# Recognition of L-dopachrome isomerase by a nanobody

The target was L-dopachrome isomerase from Globisporangium ultimum, or possibly one domain of it: MPFVHVSSNVPKAVVNTANAIRTLSKSLSLALDRPEPAVMVKLSLDQSMLFAGSDAPCAFVHIRSIGKIDMERNPKTVQSLTATVTEVLGVPADRVFMNLDDIAASNWGAQGTTVDKLQI

The starting binder was a 120-residue nanobody (VHH): EVQLVESGGGLVQAGGSLRLSCAASGFTFSTRTMTWYRQAPGKEREWVAAIYKNDIARYADSVKGRFTISRDNSKNTVYLQMNSLKPEDTAVYYCNVGLVNRLKIALSYWGQGTQVTVSS

In silico complex, binder last:
């Protein structure tokens, strides 16, 4: 159940959004070794954002997953998703930041229940 | 190999104008966001302007209305037209691009910079 939300001040007009969300979906699937059909992507462009007192191009990435978030895996996940964001949005790496949250199955809702209750 | 070479800096009186150039090579120029930064002695590097692949431009508040960023894709060159120059515009000006290498690592590339000095 991987989820990624990318927020950026990059104008929507300069981004092929259909390509961007598909590229992010594939990138997260590969990075977390999770099936792509389980991946959700949200992309928010034209956002009011400030970093270091500057509204230069920047992005914030929030990754949530049931598992696959740990000290050994995270550096590669961050590298891969930073590269993808740079490719699809043109934001330089030093202005891309992210959080990675490991979510318990009991805290992830799906199909009107929690994911821990979908296992029999 | 990626190269960025700035030129057009110099000494100018307050109220004057300069046009900076950044010649780029080693990547597909027309599809990339190009940015200008500046750094005055003893200060942090400061974003000045960005131009996106569709020639949409963004500016720092301190330069809006005075500076214009543009690009010529036939010459792989980005420009910064600086009008109504003030002593506080004195800095080394750098152009910058964010790219992803063959190992899927996002990197920032910087030119050597060109000095702009505005005398009162």
């Amino acid at each position: 159940m991987p989820f990624v939300h990318v927020s950026s001040n990059v104008p929507k007009a300069v981004v092929n959004t259909a390509n961007a969300i598909r590229t992010l979906s594939k990138s997260l699937s590969l990075a977390l070794d999770r099936p792509e059909p389980a991946v959700m992507v949200k992309l928010s462009l034209d956002q009011s954002m400030l970093f270091a007192g500057s509204d230069a191009p920047c992005a914030f990435v929030h990754i949530r997953s049931i598992g696959k978030i740990d000290m050994e895996r995270n550096p590669k996940t961050v590298q891969s998703l930073t590269a993808t964001v740079t490719e699809v949005l043109g934001v330089p790496a030093d202005r891309v930041f992210m959080n990675l949250d490991d979510i318990a199955a009991s805290n992830w809702g799906a199909q009107g229940t929690t994911v821990d209750k979908l296992q029999i | 190999e990626v190269q960025l070479v700035e030129s057009g800096g110099g000494l100018v009186q307050a109220g004057g104008s300069l046009r900076l150039s950044c010649a780029a090579s080693g990547f597909t120029f027309s599809t990339r966001t190009m940015t200008w930064y500046r750094q005055a002695p003893g200060k942090e590097r400061e974003w000045v302007a960005a131009i996106y692949k569709n020639d949409i431009a963004r500016y720092a508040d301190s330069v809006k209305g005075r500076f214009t960023i543009s690009r010529d894709n036939s010459k792989n060159t980005v420009y910064l037209q600086m009008n109504s120059l003030k002593p506080e515009d004195t800095a080394v000006y750098y152009c910058n691009v964010g790219l992803v290498n063959r190992l899927k690592i996002a990197l920032s590339y910087w030119g050597q910079g060109t000095q702009v000095t505005v005398s009162s």

The site combined a helical face of the target, from Q79 to L89, with loops around V10–V14, D55–P57 and G90–R95. The nanobody's CDR3 lay against the helix, its CDR2 met V10, P11, A13, V14 and P57, and its framework residue W47 rested on D55, A56 and P57. Residues are numbered sequentially along each chain, not by an antibody scheme.

All complexes described here were modelled, and every binding outcome is a prediction rather than a measurement. Each design was made from the best one so far, the current lead, and compared with it.

## 1. A106G

Summary for A106G: a predicted setback. In the binder's CDR3, A106 had packed against T82 and T86 of the target helix, and with glycine the model found no reliable binding position. Losing the methyl group probably removed a close fit and loosened the loop.

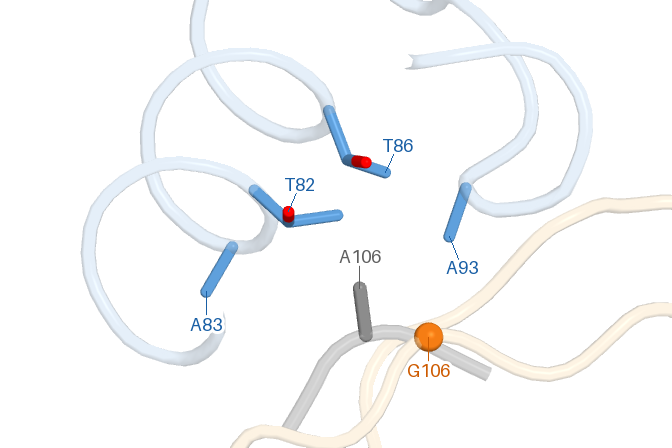
A106G beside target T82, A83, T86 and A93, with the old side chain gray, the new one orange and target residues blue. Here and below, any dashes link polar atoms that lie close in one sampled model; the text follows the consensus of the predictions, so the two can differ.

## 2. Y52R

For the Y52R variant, predicted binding deteriorated. The CDR2 tyrosine had covered target V10, P11, V14 and P57, whereas the arginine variant could not be placed with confidence. A flexible, charged chain was presumably a poor substitute for a flat ring on these valines and prolines.

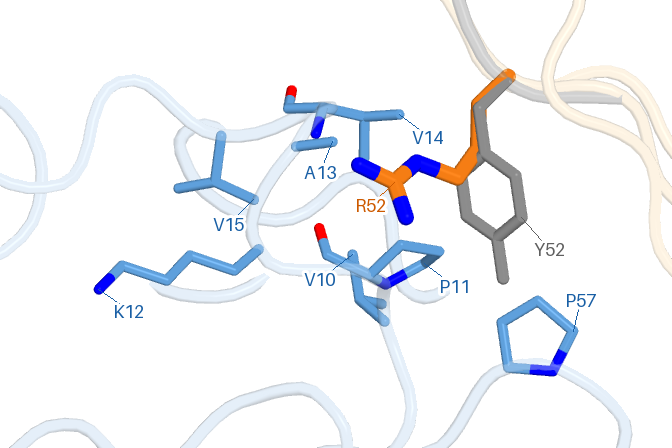
Y52R, laid onto the earlier design's pose, near target V10, P11, V14 and P57.

## 3. T33I

The T33I mutant showed enhanced predicted binding. Threonine in CDR1 had only grazed target L89 and G90, while isoleucine packed on P57 and G90. The larger, nonpolar side chain apparently filled this spot better, even though binder W47 lost its contact with target P57 and binder I105 its contact with Q79. This design became the current lead.

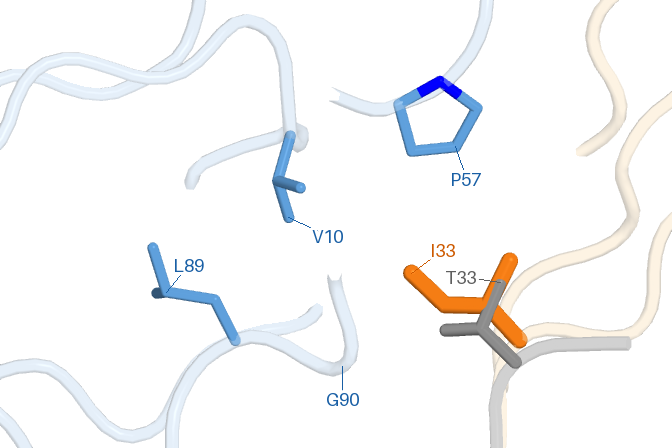
T33I among target V10, P57, L89 and G90.

## 4. K53V

Here K53V was examined, and it diminished modelled binding. Both lysine and valine at this CDR2 position packed on target V14, and binder R32 even gained a hydrogen bond to the backbone of target T86. The contacts did not explain the decline.

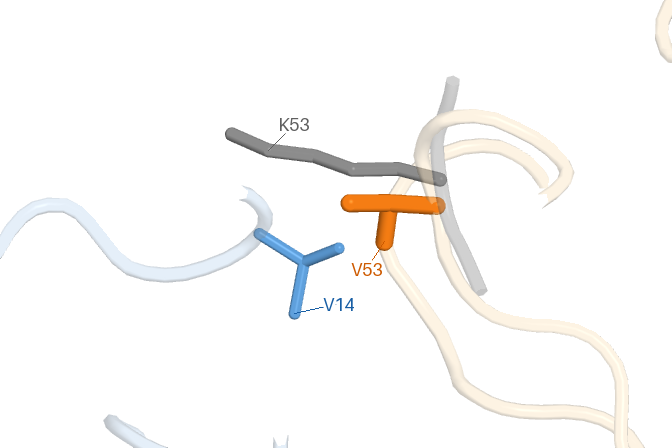
K53V next to target V14.

## 5. G98Q/L99V

Summary for G98Q/L99V: a large predicted setback. Both CDR3 residues had lightly touched target T86, and G98 also lay near G90 and P92. The variant had no dependable modelled position. Glutamine may have crowded the space that glycine left open, or valine may have reshaped the loop, but the effects could not be separated.

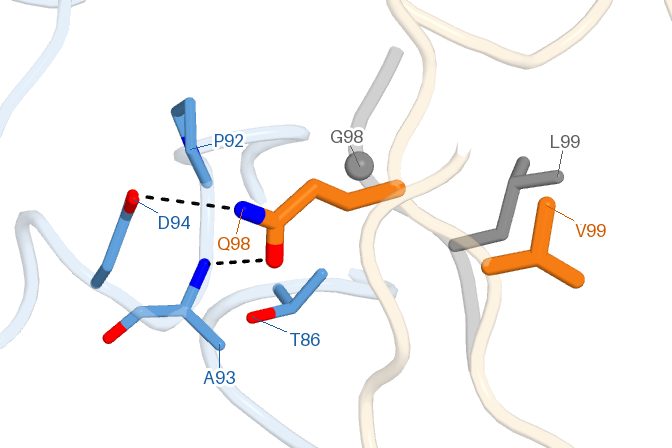
G98Q/L99V near target T86, P92, A93 and D94.

## 6. K53Y/N54D

For the K53Y/N54D variant, binding probably deteriorated sharply. In the current lead, CDR2 residue K53 packed on target V14 and N54 brushed A13. After the swaps, the arrangement of the complex was uncertain. A bulky ring and a new negative charge arrived together beside a largely nonpolar loop, and either could have been responsible.

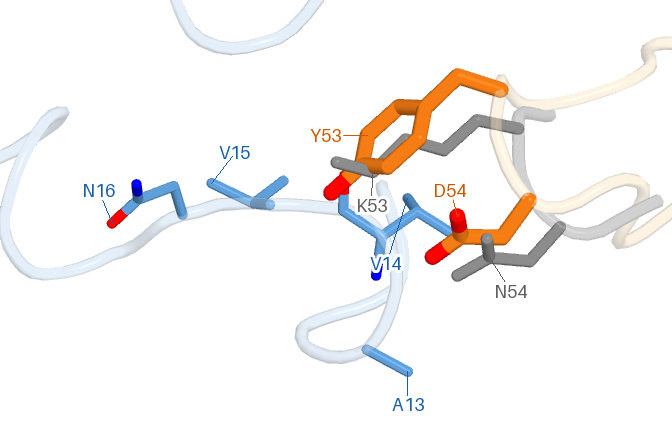
K53Y/N54D alongside target A13, V14, V15 and N16.

## 7. I105F

In the I105F mutant, predicted binding was diminished. This CDR3 isoleucine made only slight contact with target Q79 in the current lead, and phenylalanine packed against it properly. The added contact did not account for the result, though a large ring may have had little to gain beside a polar glutamine.

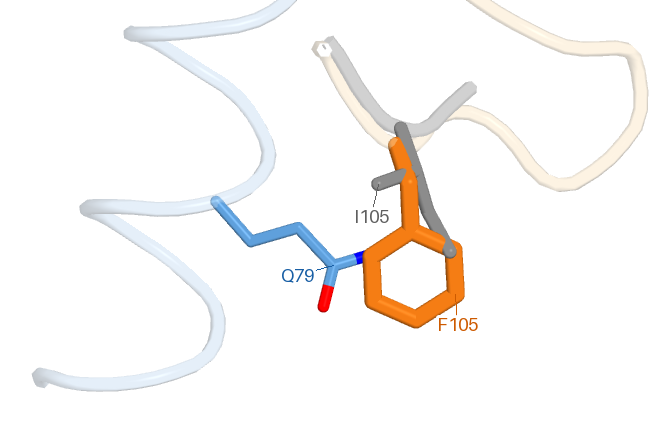
I105F beside target Q79.

## 8. A106V/L107F

Here A106V/L107F was examined, and modelled binding fell steeply. Binder A106 had sat against target T82 and T86, while L107 scarcely reached A93. With both enlarged, no convincing complex emerged. Taken with A106G, this suggested a space sized for alanine, although the phenylalanine could also have caused the loss.

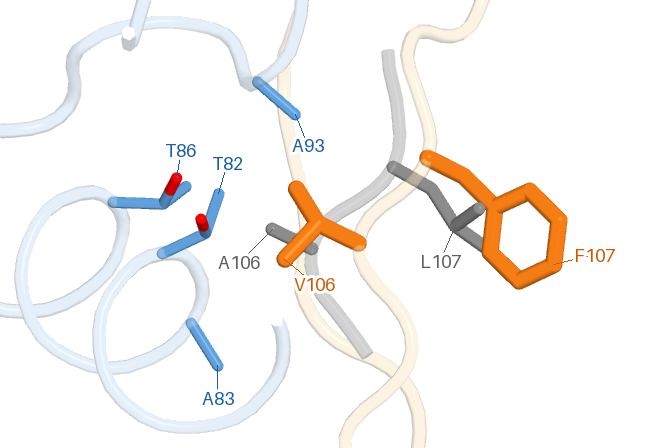
A106V/L107F near target T82, A83, T86 and A93.

## 9. I33Y

Summary for I33Y: a major predicted setback. Tyrosine kept the binder's contacts with target P57 and G90, reached V91 and formed a hydrogen bond to the G90 backbone. These gains did not explain the outcome. One possibility was that the ring was too large for a spot that suited isoleucine, straining the fit nearby.

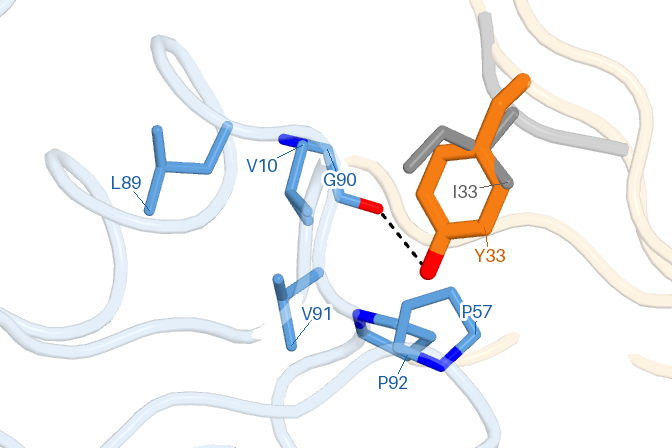
I33Y among target P57, L89, G90, V91 and P92.

## 10. K53P/V100S

For the K53P/V100S variant, predicted binding deteriorated severely. Binder K53 had rested on target V14, and V100 on A83, T86 and E87 of the helix. The double mutant could not be positioned reliably. Proline may have distorted CDR2 and serine may have weakened the nonpolar packing of CDR3, but neither swap was tested alone.

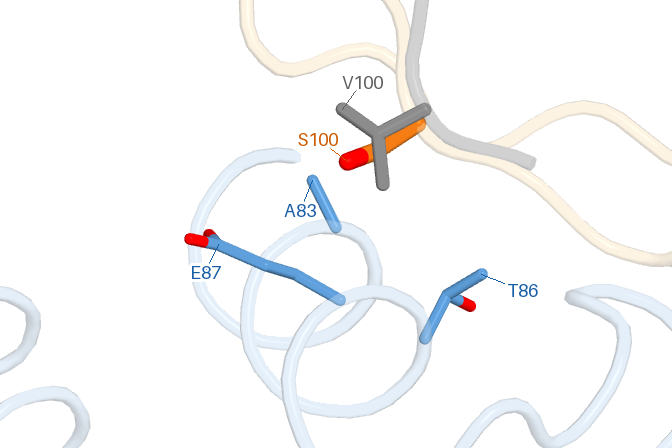
V100S, one of the two swaps, against target A83, T86 and E87.

## 11. Y52R

The Y52R mutant, this time built on the lead carrying I33, showed greatly diminished predicted binding. The tyrosine's packing on target V10, P11 and V14 again gave way to an uncertain complex. The added packing from I33 apparently could not make up for the missing ring.

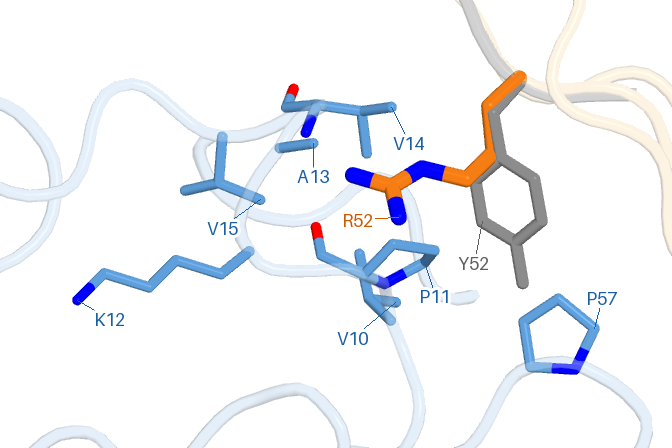
Y52R, superimposed on the earlier design's pose, with target V10, P11, V14 and P57.

## 12. Y52V

Here Y52V was examined, and it strongly reduced modelled binding. Valine offered a nonpolar replacement for the ring lying on target V10, P11 and V14, yet gave no trustworthy placement. Arginine's charge was therefore unlikely to be the whole story: the patch seemed to need the reach and flat shape of tyrosine.

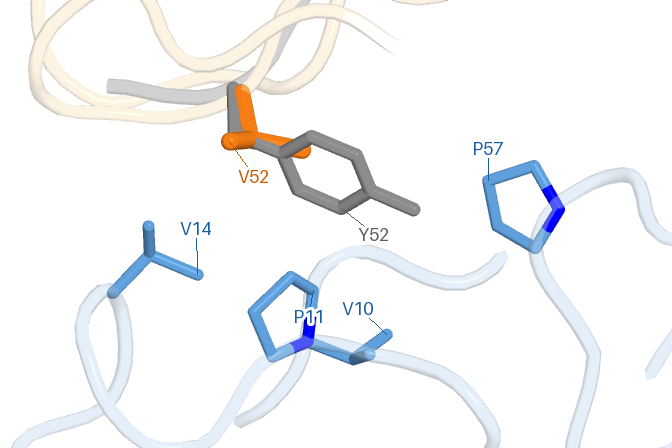
Y52V, laid onto the earlier design's pose, facing target V10, P11, V14 and P57.

## 13. K104S

Summary for K104S: a predicted setback. Lysine and serine at this CDR3 position both made only glancing contact with target Q79 and A83, so direct contacts offered no explanation. The lysine's positive charge may have been useful near the acidic E87 on the same helix.

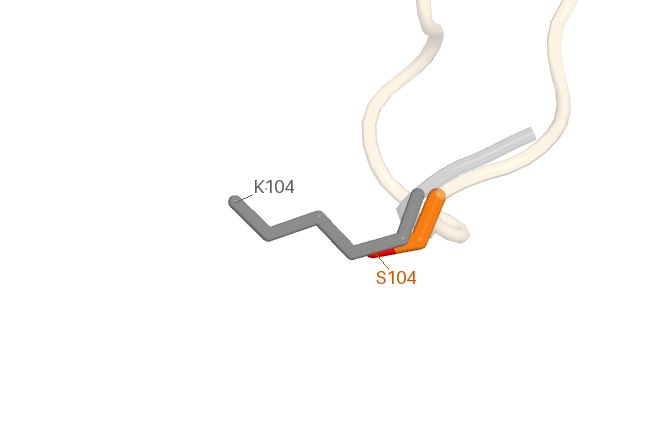
K104S, with no target residue close enough to be drawn.

## 14. L99S

For the L99S variant, binding probably deteriorated a great deal. Binder L99 had hardly touched target T86, yet the serine variant had no well-defined place on the target. The leucine may have supported the shape of CDR3, helping to present its neighbour V100 to the helix. That would also fit the result for G98Q/L99V.

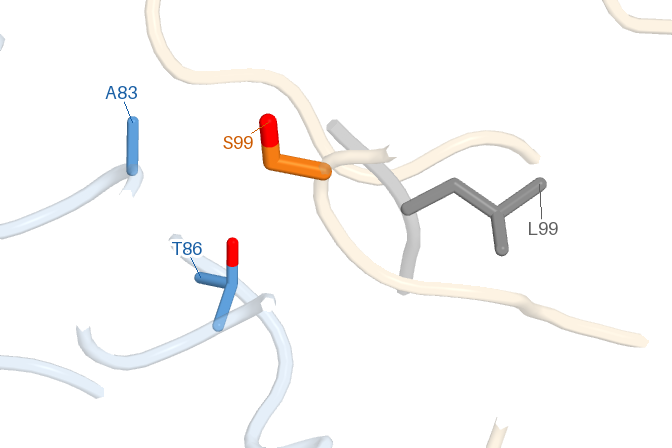
L99S near target A83 and T86.

## 15. N96L/L107R

In the N96L/L107R mutant, predicted binding was enhanced. At the base of CDR3, N96 had only skimmed target P92, whereas leucine packed on it. Position 107 remained in marginal contact with target A93. Elsewhere, binder I105 regained its packing on Q79 and S108 formed a hydrogen bond to target D94.

Leucine suited the proline ring, and arginine may have complemented the nearby negative charge of D94, but the credit belonged to the pair. Both swaps passed into the current lead.

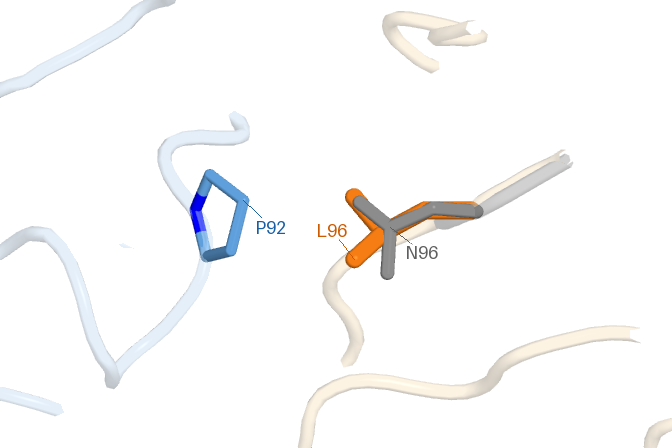
N96L, one of the two swaps, beside target P92.

## 16. Y52W/A106K

Here Y52W/A106K was examined, and modelled binding dropped sharply. Binder Y52 had covered target V10, P11, V14 and P57, and A106 had fitted against T82 and T86. The variant yielded no credible complex. Both swaps added bulk at positions already sensitive to change, so whether tryptophan alone would be tolerated remained unknown.

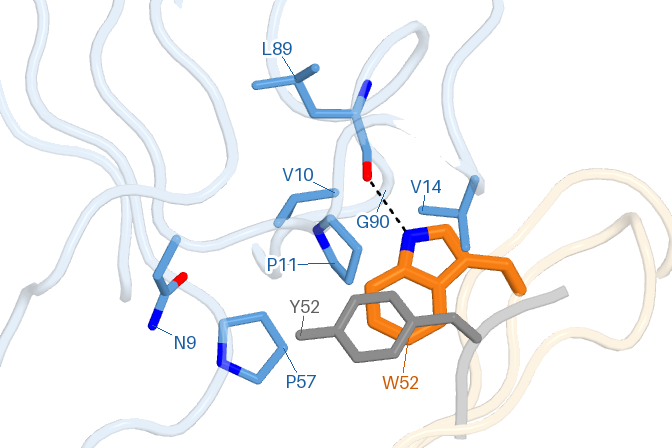
Y52W, one of the two swaps, near target V10, P11, V14 and P57.

## 17. V100T

Summary for V100T: a large predicted setback. Threonine has nearly the shape of valine, with a hydroxyl in place of one methyl. It formed a hydrogen bond to the backbone of target A83, but valine's packing on A83, T86 and E87 was lost, as was that of binder I105 on Q79. This part of the helix evidently preferred a nonpolar partner, consistent with the result for K53P/V100S.

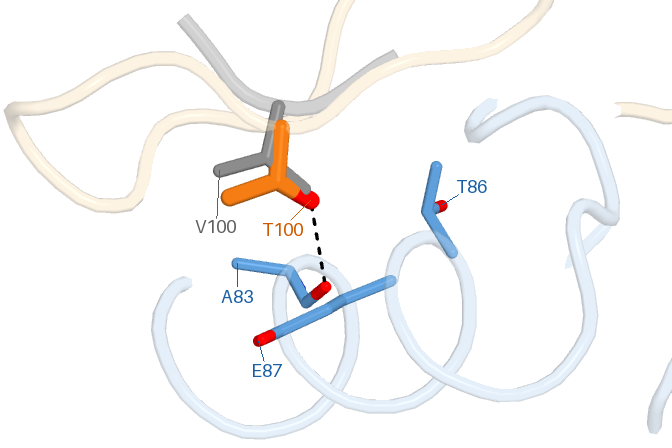
V100T against target A83, T86 and E87.

## 18. R32K/L96K

For the R32K/L96K variant, binding probably improved. In CDR1, R32 had hydrogen-bonded to the backbone of target T86 and E87, while K32 made no lasting contact. At position 96, lysine kept leucine's packing on target P92 and added a salt bridge with D94. Binder T35 also came to pack on target P57.

Lysine's hydrocarbon stem and charged tip were a plausible match for a proline with an aspartate nearby, although neither swap was tested alone. This design became the current lead.

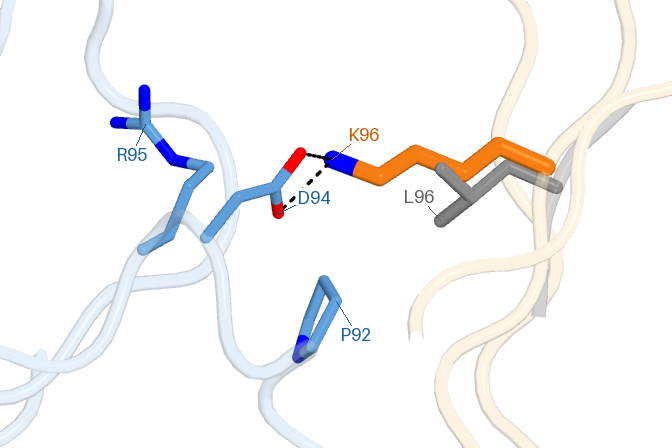
L96K, one of the two swaps, beside target P92, D94 and R95.

## 19. R58G

The R58G mutant showed diminished predicted binding. This CDR2 arginine had made faint contact with target P11, glycine made no steady contact, and binder T35 lost its packing on P57. Removing the side chain may have loosened the strand and shifted the surface facing that proline.

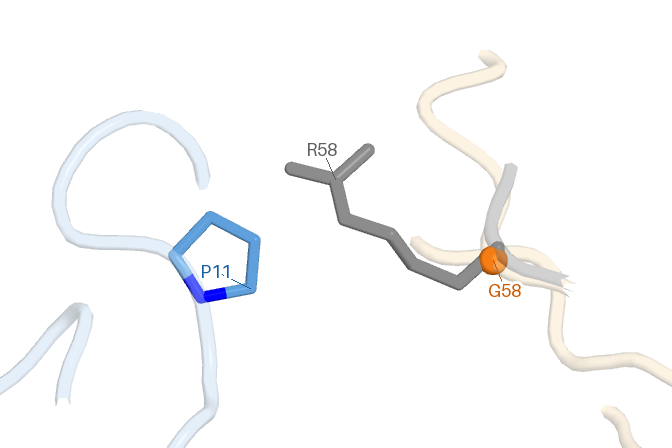
R58G near target P11.

## The final design

The best design overall was design 18, which differed from the starting nanobody by R32K/T33I/N96K/L107R. Its predicted binding was far better than at the start, and its interface was modelled with confidence.

Its sequence was: EVQLVESGGGLVQAGGSLRLSCAASGFTFSTKIMTWYRQAPGKEREWVAAIYKNDIARYADSVKGRFTISRDNSKNTVYLQMNSLKPEDTAVYYCKVGLVNRLKIARSYWGQGTQVTVSS

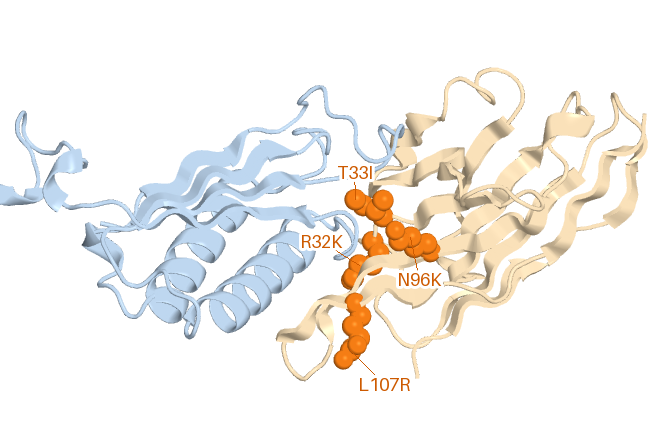
The whole final complex, with the target pale blue, the binder pale orange and the side chains that differ from the start shown as orange spheres.

## What this target wants from a binder

The predictions favored well-fitted packing on two surfaces. On the target's V10, P11, V14 and P57, the binder did best with tyrosine at 52, flanked by K53 and I56 on V14. A medium-sized nonpolar residue, isoleucine, suited position 33 against P57 and G90, while T35, A50 and W47 completed the cover of D55–P57. On the target helix, the preferred residues were nonpolar valine at 100 against A83, T86 and E87, small alanine at 106 against T82 and T86, and isoleucine at 105 against Q79.

Beside these patches, the models favored positive or polar partners for the target's acidic residues. In the final complex, binder K96 packed on P92 and paired with D94, S108 hydrogen-bonded to D94, and K104 formed a salt bridge with E87.

The predictions argued against arginine or valine at 52, a polar group at 100, glycine at 106 and aromatic rings at 33 or 105. They also disfavored trimming K53, R58, L99 or K104, however modest their contacts appeared. A new hydrogen bond was no guarantee of better predicted binding when the side chain's size or polarity did not suit the surface.